Researcher: The Sm domain of zebrafish Protein LSM12 homolog B offers a strand edge whose backbone needs hydrogen-bond partners, amid a mix of greasy and charged side chains. How can a 93-residue minibinder replace the water there while suiting both kinds of neighbour?

The target sequence is: APGPGEYFSVGSHVSCLTCLGQRLQGEVVAFDYPSKMLTLKCAPSSGKPNLSDVMLVNLAYVSEVDII

The starting binder is: QHVPLPPPSAPLLVRIARRAIELAARRRLSLSLRDADGSEVEVIRADPDDPDGEPEVAEDADLSEERLRNAIVMKAILRSDDDVRAFAAAVRQ

Modeller: Every structure and outcome here is a prediction, with no binding measurement behind it. The binder's third strand pairs with target Ser52, Val54, Leu56 and Asn58, while its helices and N-terminal loop cover the surrounding surface. Each binder mutant is compared with the working design, the best so far.

Researcher: What do Pro6Met, Asp35Met and Ala71Asp do?

Modeller: Predicted affinity holds level, so the start remains the working design. Binder residue 6 leaves target Lys36, and residue 35 still only grazes target Leu20. Binder Asp71 keeps the hydrogen bond to target Asn58, which uses the binder's backbone.

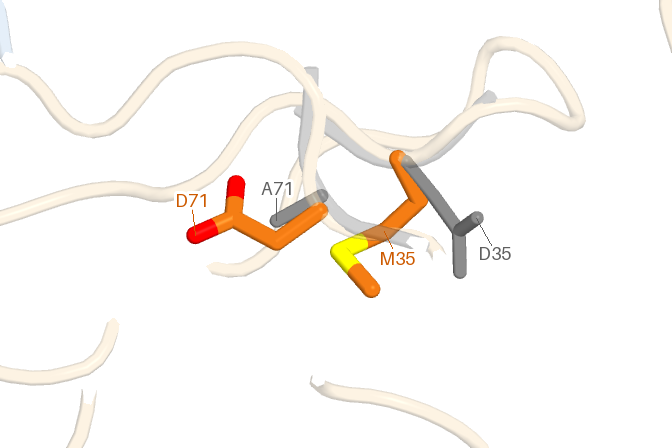
Ala71Asp and Asp35Met are shown with old side chains gray and new ones orange; target residues, blue in close-ups, are too distant to appear here. Throughout, dashed lines are the polar contacts of just the one model drawn; a bond that most other predictions lack is treated as absent in the text.

Researcher: And Pro8Trp, Met74Leu and Phe87Ile?

Modeller: There is little change in predicted affinity. The tryptophan trades target Ser35 for Leu59, and the leucine preserves methionine's contacts with target Leu56. The isoleucine only brushes target Val54, where phenylalanine rested. Gains and losses may cancel.

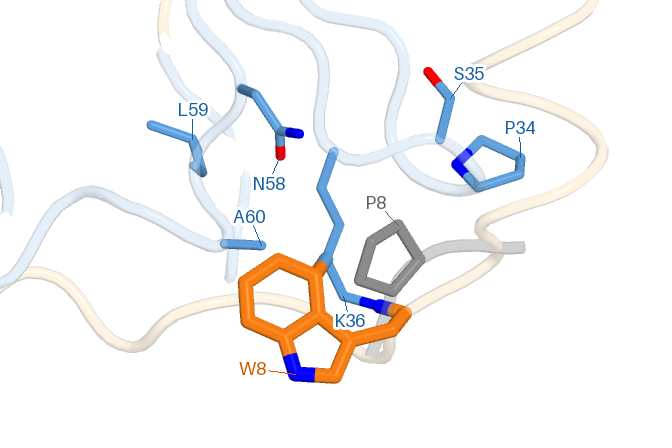
Pro8Trp is shown with target Ser35, Lys36, Leu59 and Ala60.

Researcher: What about Pro8Tyr, Ser9Met and Arg92Lys?

Modeller: Predicted affinity stays about the same. The tyrosine loses proline's contacts with target Ser35, Lys36 and Ala60. The methionine lies against target Pro34 and Ser35, replacing a backbone hydrogen bond, and binder residue 92 remains peripheral.

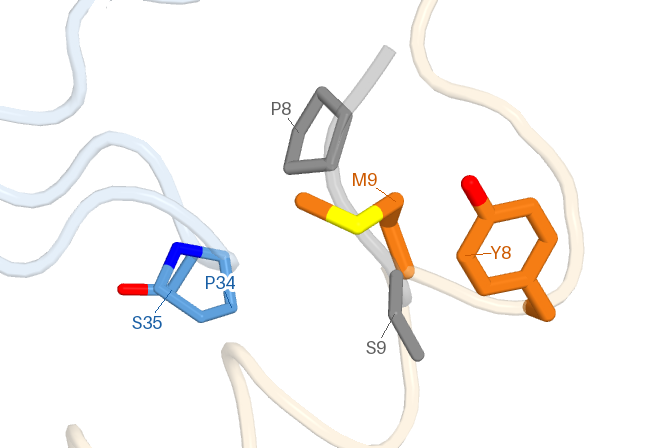
Pro8Tyr and Ser9Met appear near target Pro34 and Ser35, with the old binder laid onto the new pose.

Researcher: How do Leu12Ala, Ala36Pro and Arg79Asp fare?

Modeller: Predicted affinity falls. Binder residues 12 and 36 keep their partners, and the aspartate gains a salt bridge to target Lys48. However, the third strand loses side-chain contacts with target Leu24, Asp53 and Leu56. That loosening may be the cost, though no single mutation can be blamed.

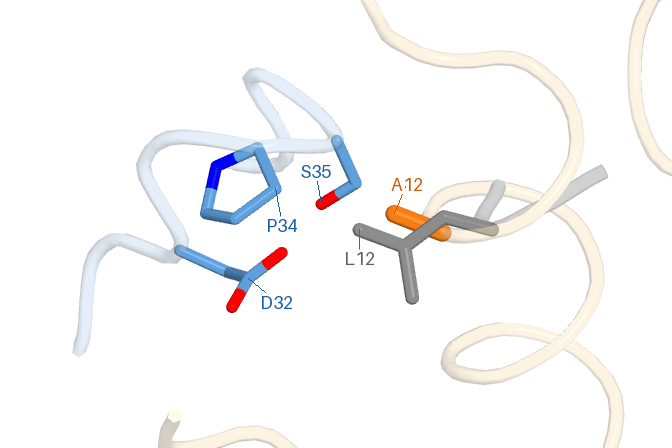
Leu12Ala is shown with target Asp32, Pro34 and Ser35.

Researcher: Suppose the mutations are Arg34Asn, Ile72Leu and Val91Ala?

Modeller: They leave predicted affinity much as it was. The shorter asparagine no longer reaches target Leu20. The leucine fits against target Thr18, Leu20 and Tyr61 as isoleucine did, and the alanine still meets target Leu56.

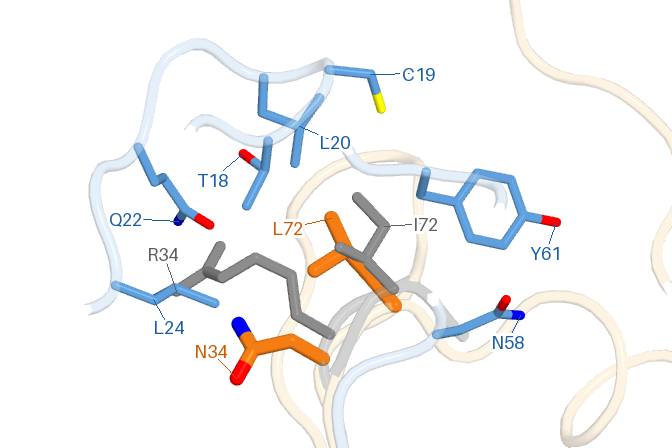
Ile72Leu and Arg34Asn appear with target Thr18, Leu20, Asn58 and Tyr61.

Researcher: What comes of Lys75Phe, Ala76Ile and Leu78Tyr, all in the third strand?

Modeller: A fall in predicted affinity. Backbone pairing survives, but the phenylalanine loses lysine's contact with target Asp53, and the tyrosine loses leucine's fit against target Ser52, Asp53 and Val54. The binder's third helix also loses contacts with target Val54 and Leu56, suggesting that the added bulk disturbs how strand and helix sit together.

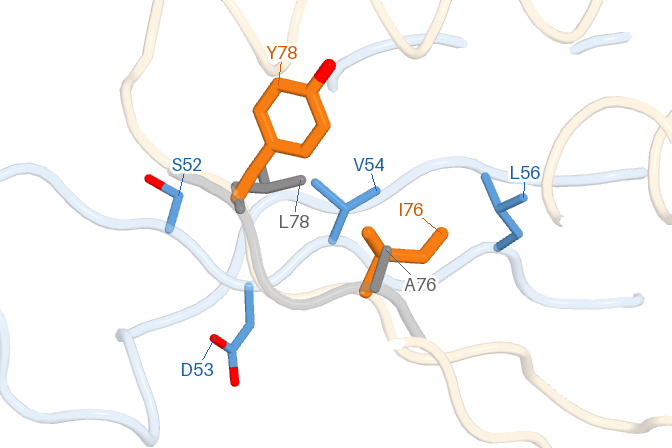
Leu78Tyr and Ala76Ile are shown with target Ser52, Asp53, Val54 and Leu56.

Researcher: And Asn70Phe, Val73Phe and Leu78Arg?

Modeller: Predicted affinity falls sharply. Binder Phe70 cannot make asparagine's hydrogen bond to target Tyr61, and Arg78 brings a charge near the target's nonpolar Val54. Binder Phe73 reaches further than valine, to target Gln22 and Val57, but side-chain contacts with target Leu56 disappear. Any of these could contribute.

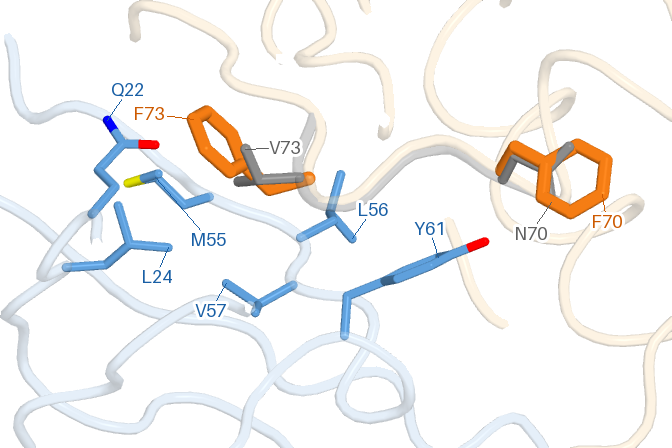
Val73Phe and Asn70Phe appear with target Gln22, Leu24, Met55, Val57 and Tyr61.

Researcher: What does Val3Phe with Ile72Leu give?

Modeller: No real shift in predicted affinity. Valine only skimmed target Tyr7, whereas the ring settles against target Phe8 and Val65. The leucine keeps isoleucine's partners. Contacts lost elsewhere, with target Leu24 and Leu56, may offset the new ones.

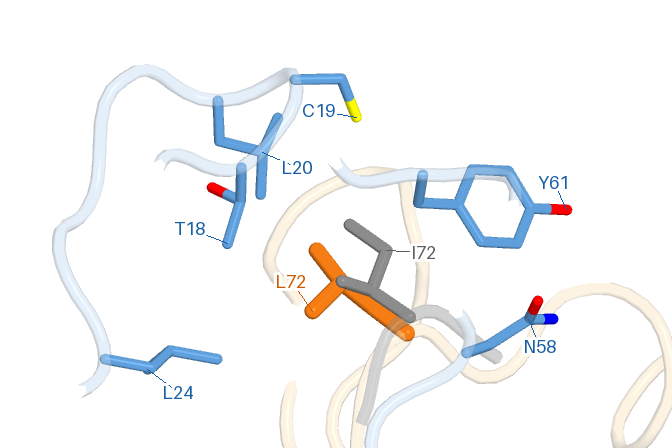
Ile72Leu is shown with target Thr18, Leu20, Asn58 and Tyr61.

Researcher: How about Ser9Tyr, Ala71Glu and Leu78Tyr?

Modeller: This mutant shows a large fall in predicted affinity. Binder Tyr9 hydrogen-bonds to target Lys36, and binder Tyr78 to target Lys41 and Ser52. Yet binder residues 9 and 71 lose their backbone bonds to target Pro34 and Asn58. The new side-chain bonds, which must compete with water, may be poor compensation.

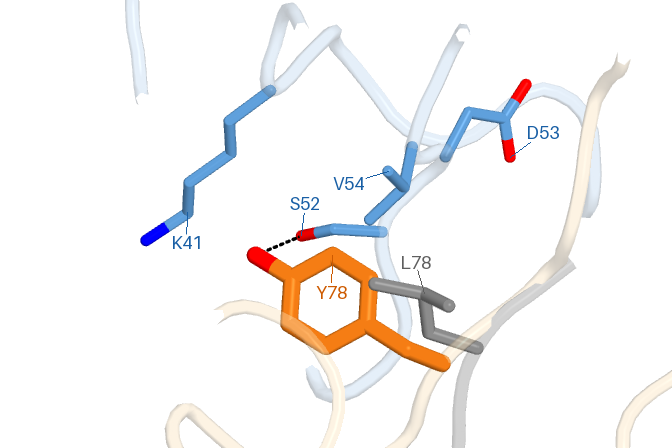
Leu78Tyr appears with target Lys41, Ser52, Asp53 and Val54.

Researcher: What happens with Asn70His, Ile72Leu and Val91Ala?

Modeller: Predicted affinity rises slightly, and this becomes the working design. The histidine rests against target Tyr61 where asparagine made a hydrogen bond. The leucine keeps the old contacts, and the alanine eases away from target Leu56. Those two mutations were neutral alongside Arg34Asn, which hints at a useful ring contact from histidine without isolating it.

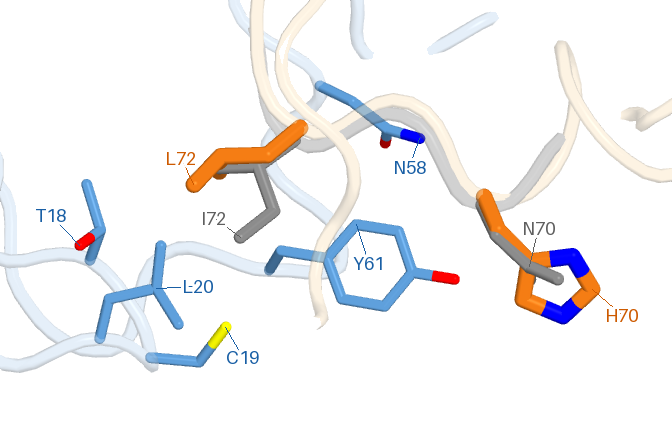
Ile72Leu and Asn70His are shown with target Thr18, Leu20, Asn58 and Tyr61.

Researcher: On that design, what do Leu5Tyr, Asp49Trp and Gln93Lys do?

Modeller: Predicted affinity is essentially unchanged. The tyrosine bonds to the backbone of target Pro4, where leucine had no stable partner. The tryptophan swaps a salt bridge with target Lys48 for simple contact, and the lysine retains the backbone bond to target Asp32.

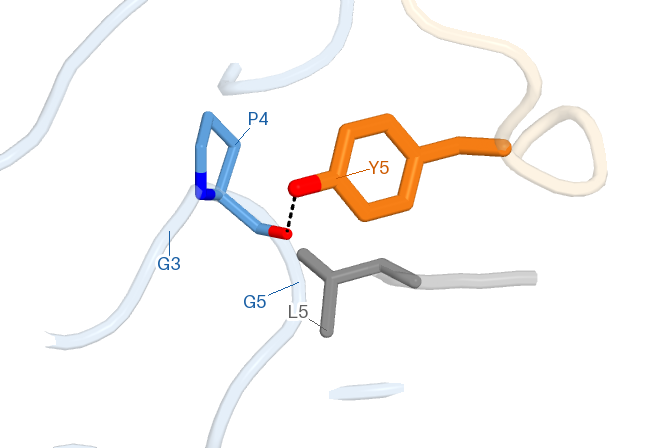
Leu5Tyr appears with target Gly3, Pro4 and Gly5, with the old binder overlaid on the new pose.

Researcher: And Pro8Phe, Asp49Tyr and Ala91His?

Modeller: Again predicted affinity hardly moves. The phenylalanine and histidine turn glancing contacts into fuller ones, including a hydrogen bond from histidine to target Thr39. The tyrosine gives up the salt bridge to target Lys48 and meets Leu51 instead. Covering more surface evidently guarantees nothing.

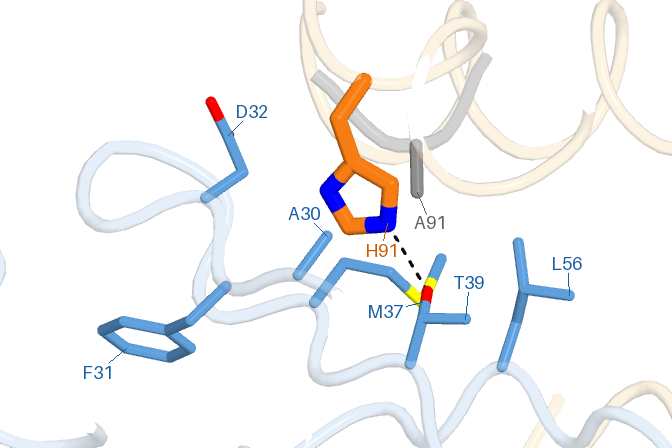
Ala91His is shown with target Ala30, Phe31, Asp32, Met37 and Thr39.

Researcher: What follows from Gln1Met, Leu13Ser and Leu72Gln?

Modeller: Here predicted affinity falls. The serine loses leucine's contact with target Met37, and the glutamine loses target Thr18 while keeping its backbone pairing. Both put polar groups on largely greasy surfaces, which plausibly outweighs the methionine's new backbone bond to target Ile67.

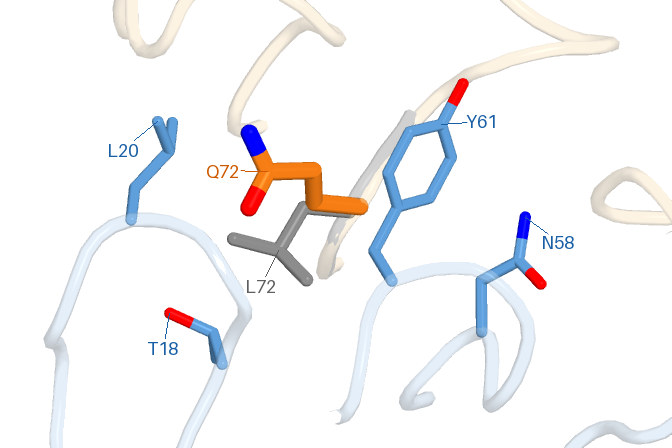
Leu72Gln appears with target Thr18, Leu20, Asn58 and Tyr61.

Researcher: How do Val3Phe, Leu78Thr and Phe87Leu compare?

Modeller: They come out about even in predicted affinity. The ring finds target Tyr7, Phe8 and Leu59, where valine had no lasting contact. The threonine adds a hydrogen bond to target Ser52 but covers less of the strand, and binder Leu87 still meets target Val54. Meanwhile the binder's first helix loses contact with target Met37.

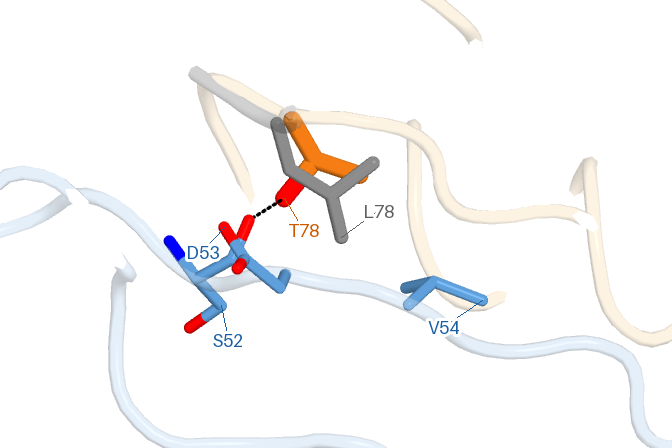
Leu78Thr is shown with target Ser52, Asp53 and Val54.

Researcher: And Leu78Val with Phe87Leu?

Modeller: A slight rise in predicted affinity carries both into the working design. Each keeps contact with target Val54, which binder Val84 now joins. Binder residue 78 releases target Asp53, and binder Lys75 forms a salt bridge with it. Smaller side chains may let strand and helix settle together, and valine generally suits strands, but the credit cannot be divided.

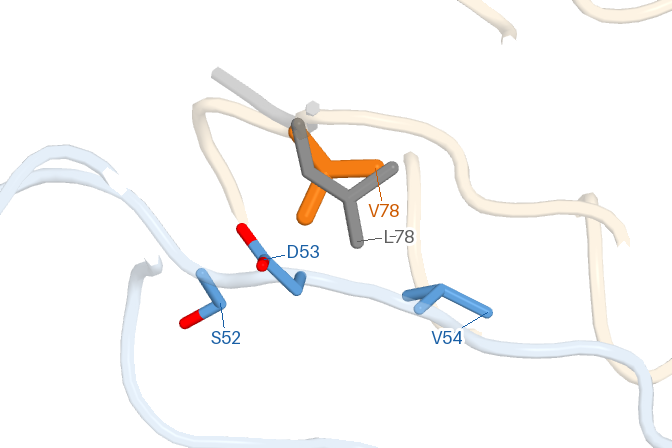
Leu78Val appears with target Ser52, Asp53 and Val54.

Researcher: What about His2Ser, Ala36Ile and Pro48Ile?

Modeller: Predicted affinity falls a little. The isoleucines add contacts with target Cys19 and Lys48, respectively. However, the serine loses histidine's hydrogen bond to target Ser63, and binder Ala71 loses its bond to target Asn58. Those losses may matter more than the added surface.

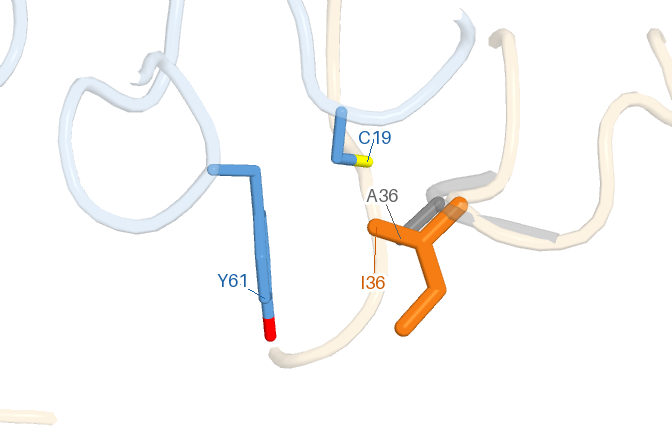
Ala36Ile is shown with target Cys19 and Tyr61.

Researcher: What do Val3Phe, Asp35Phe and Ala71Val give?

Modeller: Predicted affinity rises, and the working design takes all three. Binder residue 3 extends its reach from target Phe8 to Ser63 and Val65 as well. Binder residue 35 still only grazes target Leu20, and residue 71 keeps its backbone bond to target Asn58. Val3Phe offers the most visible explanation, but it also appears in two neutral mutants, so its companions or the background may matter.

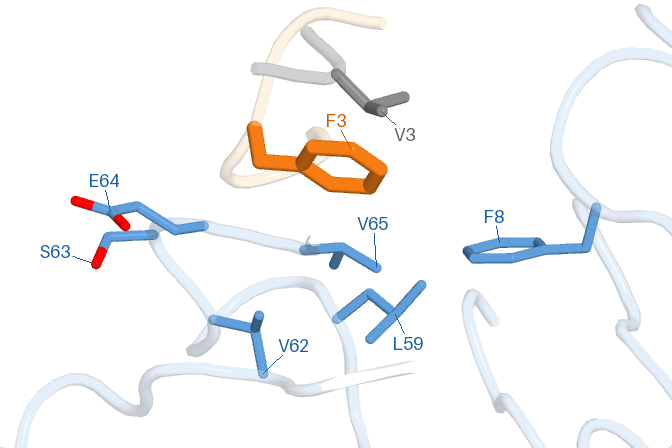
Val3Phe appears with target Phe8, Ser63 and Val65, with the old binder laid onto the new pose.

Researcher: Which design is best overall?

Modeller: That one, with a confidently modelled interface and predicted affinity far above the start. It carries Val3Phe, Asp35Phe, Asn70His, Ala71Val, Ile72Leu, Leu78Val, Phe87Leu and Val91Ala.

Its sequence is: QHFPLPPPSAPLLVRIARRAIELAARRRLSLSLRFADGSEVEVIRADPDDPDGEPEVAEDADLSEERLRHVLVMKAIVRSDDDVRALAAAARQ

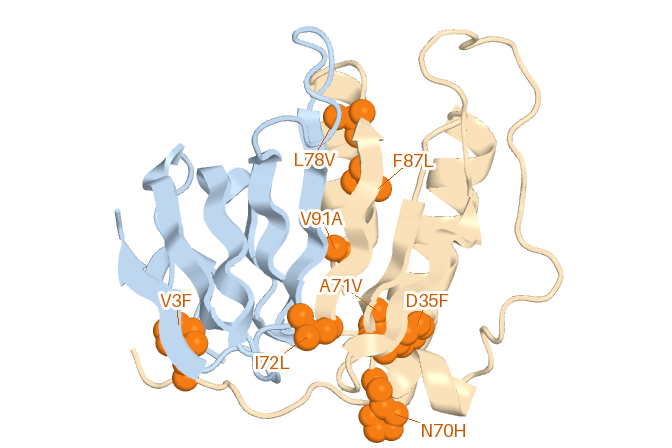
The whole final complex is shown with the target pale blue, the binder pale orange and side chains that differ from the start as orange spheres.

Researcher: So what does this target want from a binder?

Modeller: The predictions favor a paired strand, with the backbones of binder residues 72, 74, 76 and 78 bonded to target Asn58, Leu56, Val54 and Ser52. On the binder, they favor leucine or isoleucine at 72, methionine or leucine at 74, a small residue at 76, and compact valine at 78 together with leucine at 87.

Around that core, the preferred model has binder His70 against target Tyr61, binder Val71 bonded through its backbone to target Asn58, and binder Phe3 on target Phe8 and Val65. Binder Asp49 and Asp81 pair with target Lys48 and Lys41, though the first bridge appears replaceable.

Since the mutations come in groups, the cautions are inferences. The predictions disfavor mutants with tyrosine or arginine at binder position 78, polar replacements at 13 and 72, or extra contacts gained at the expense of the backbone bond from 71.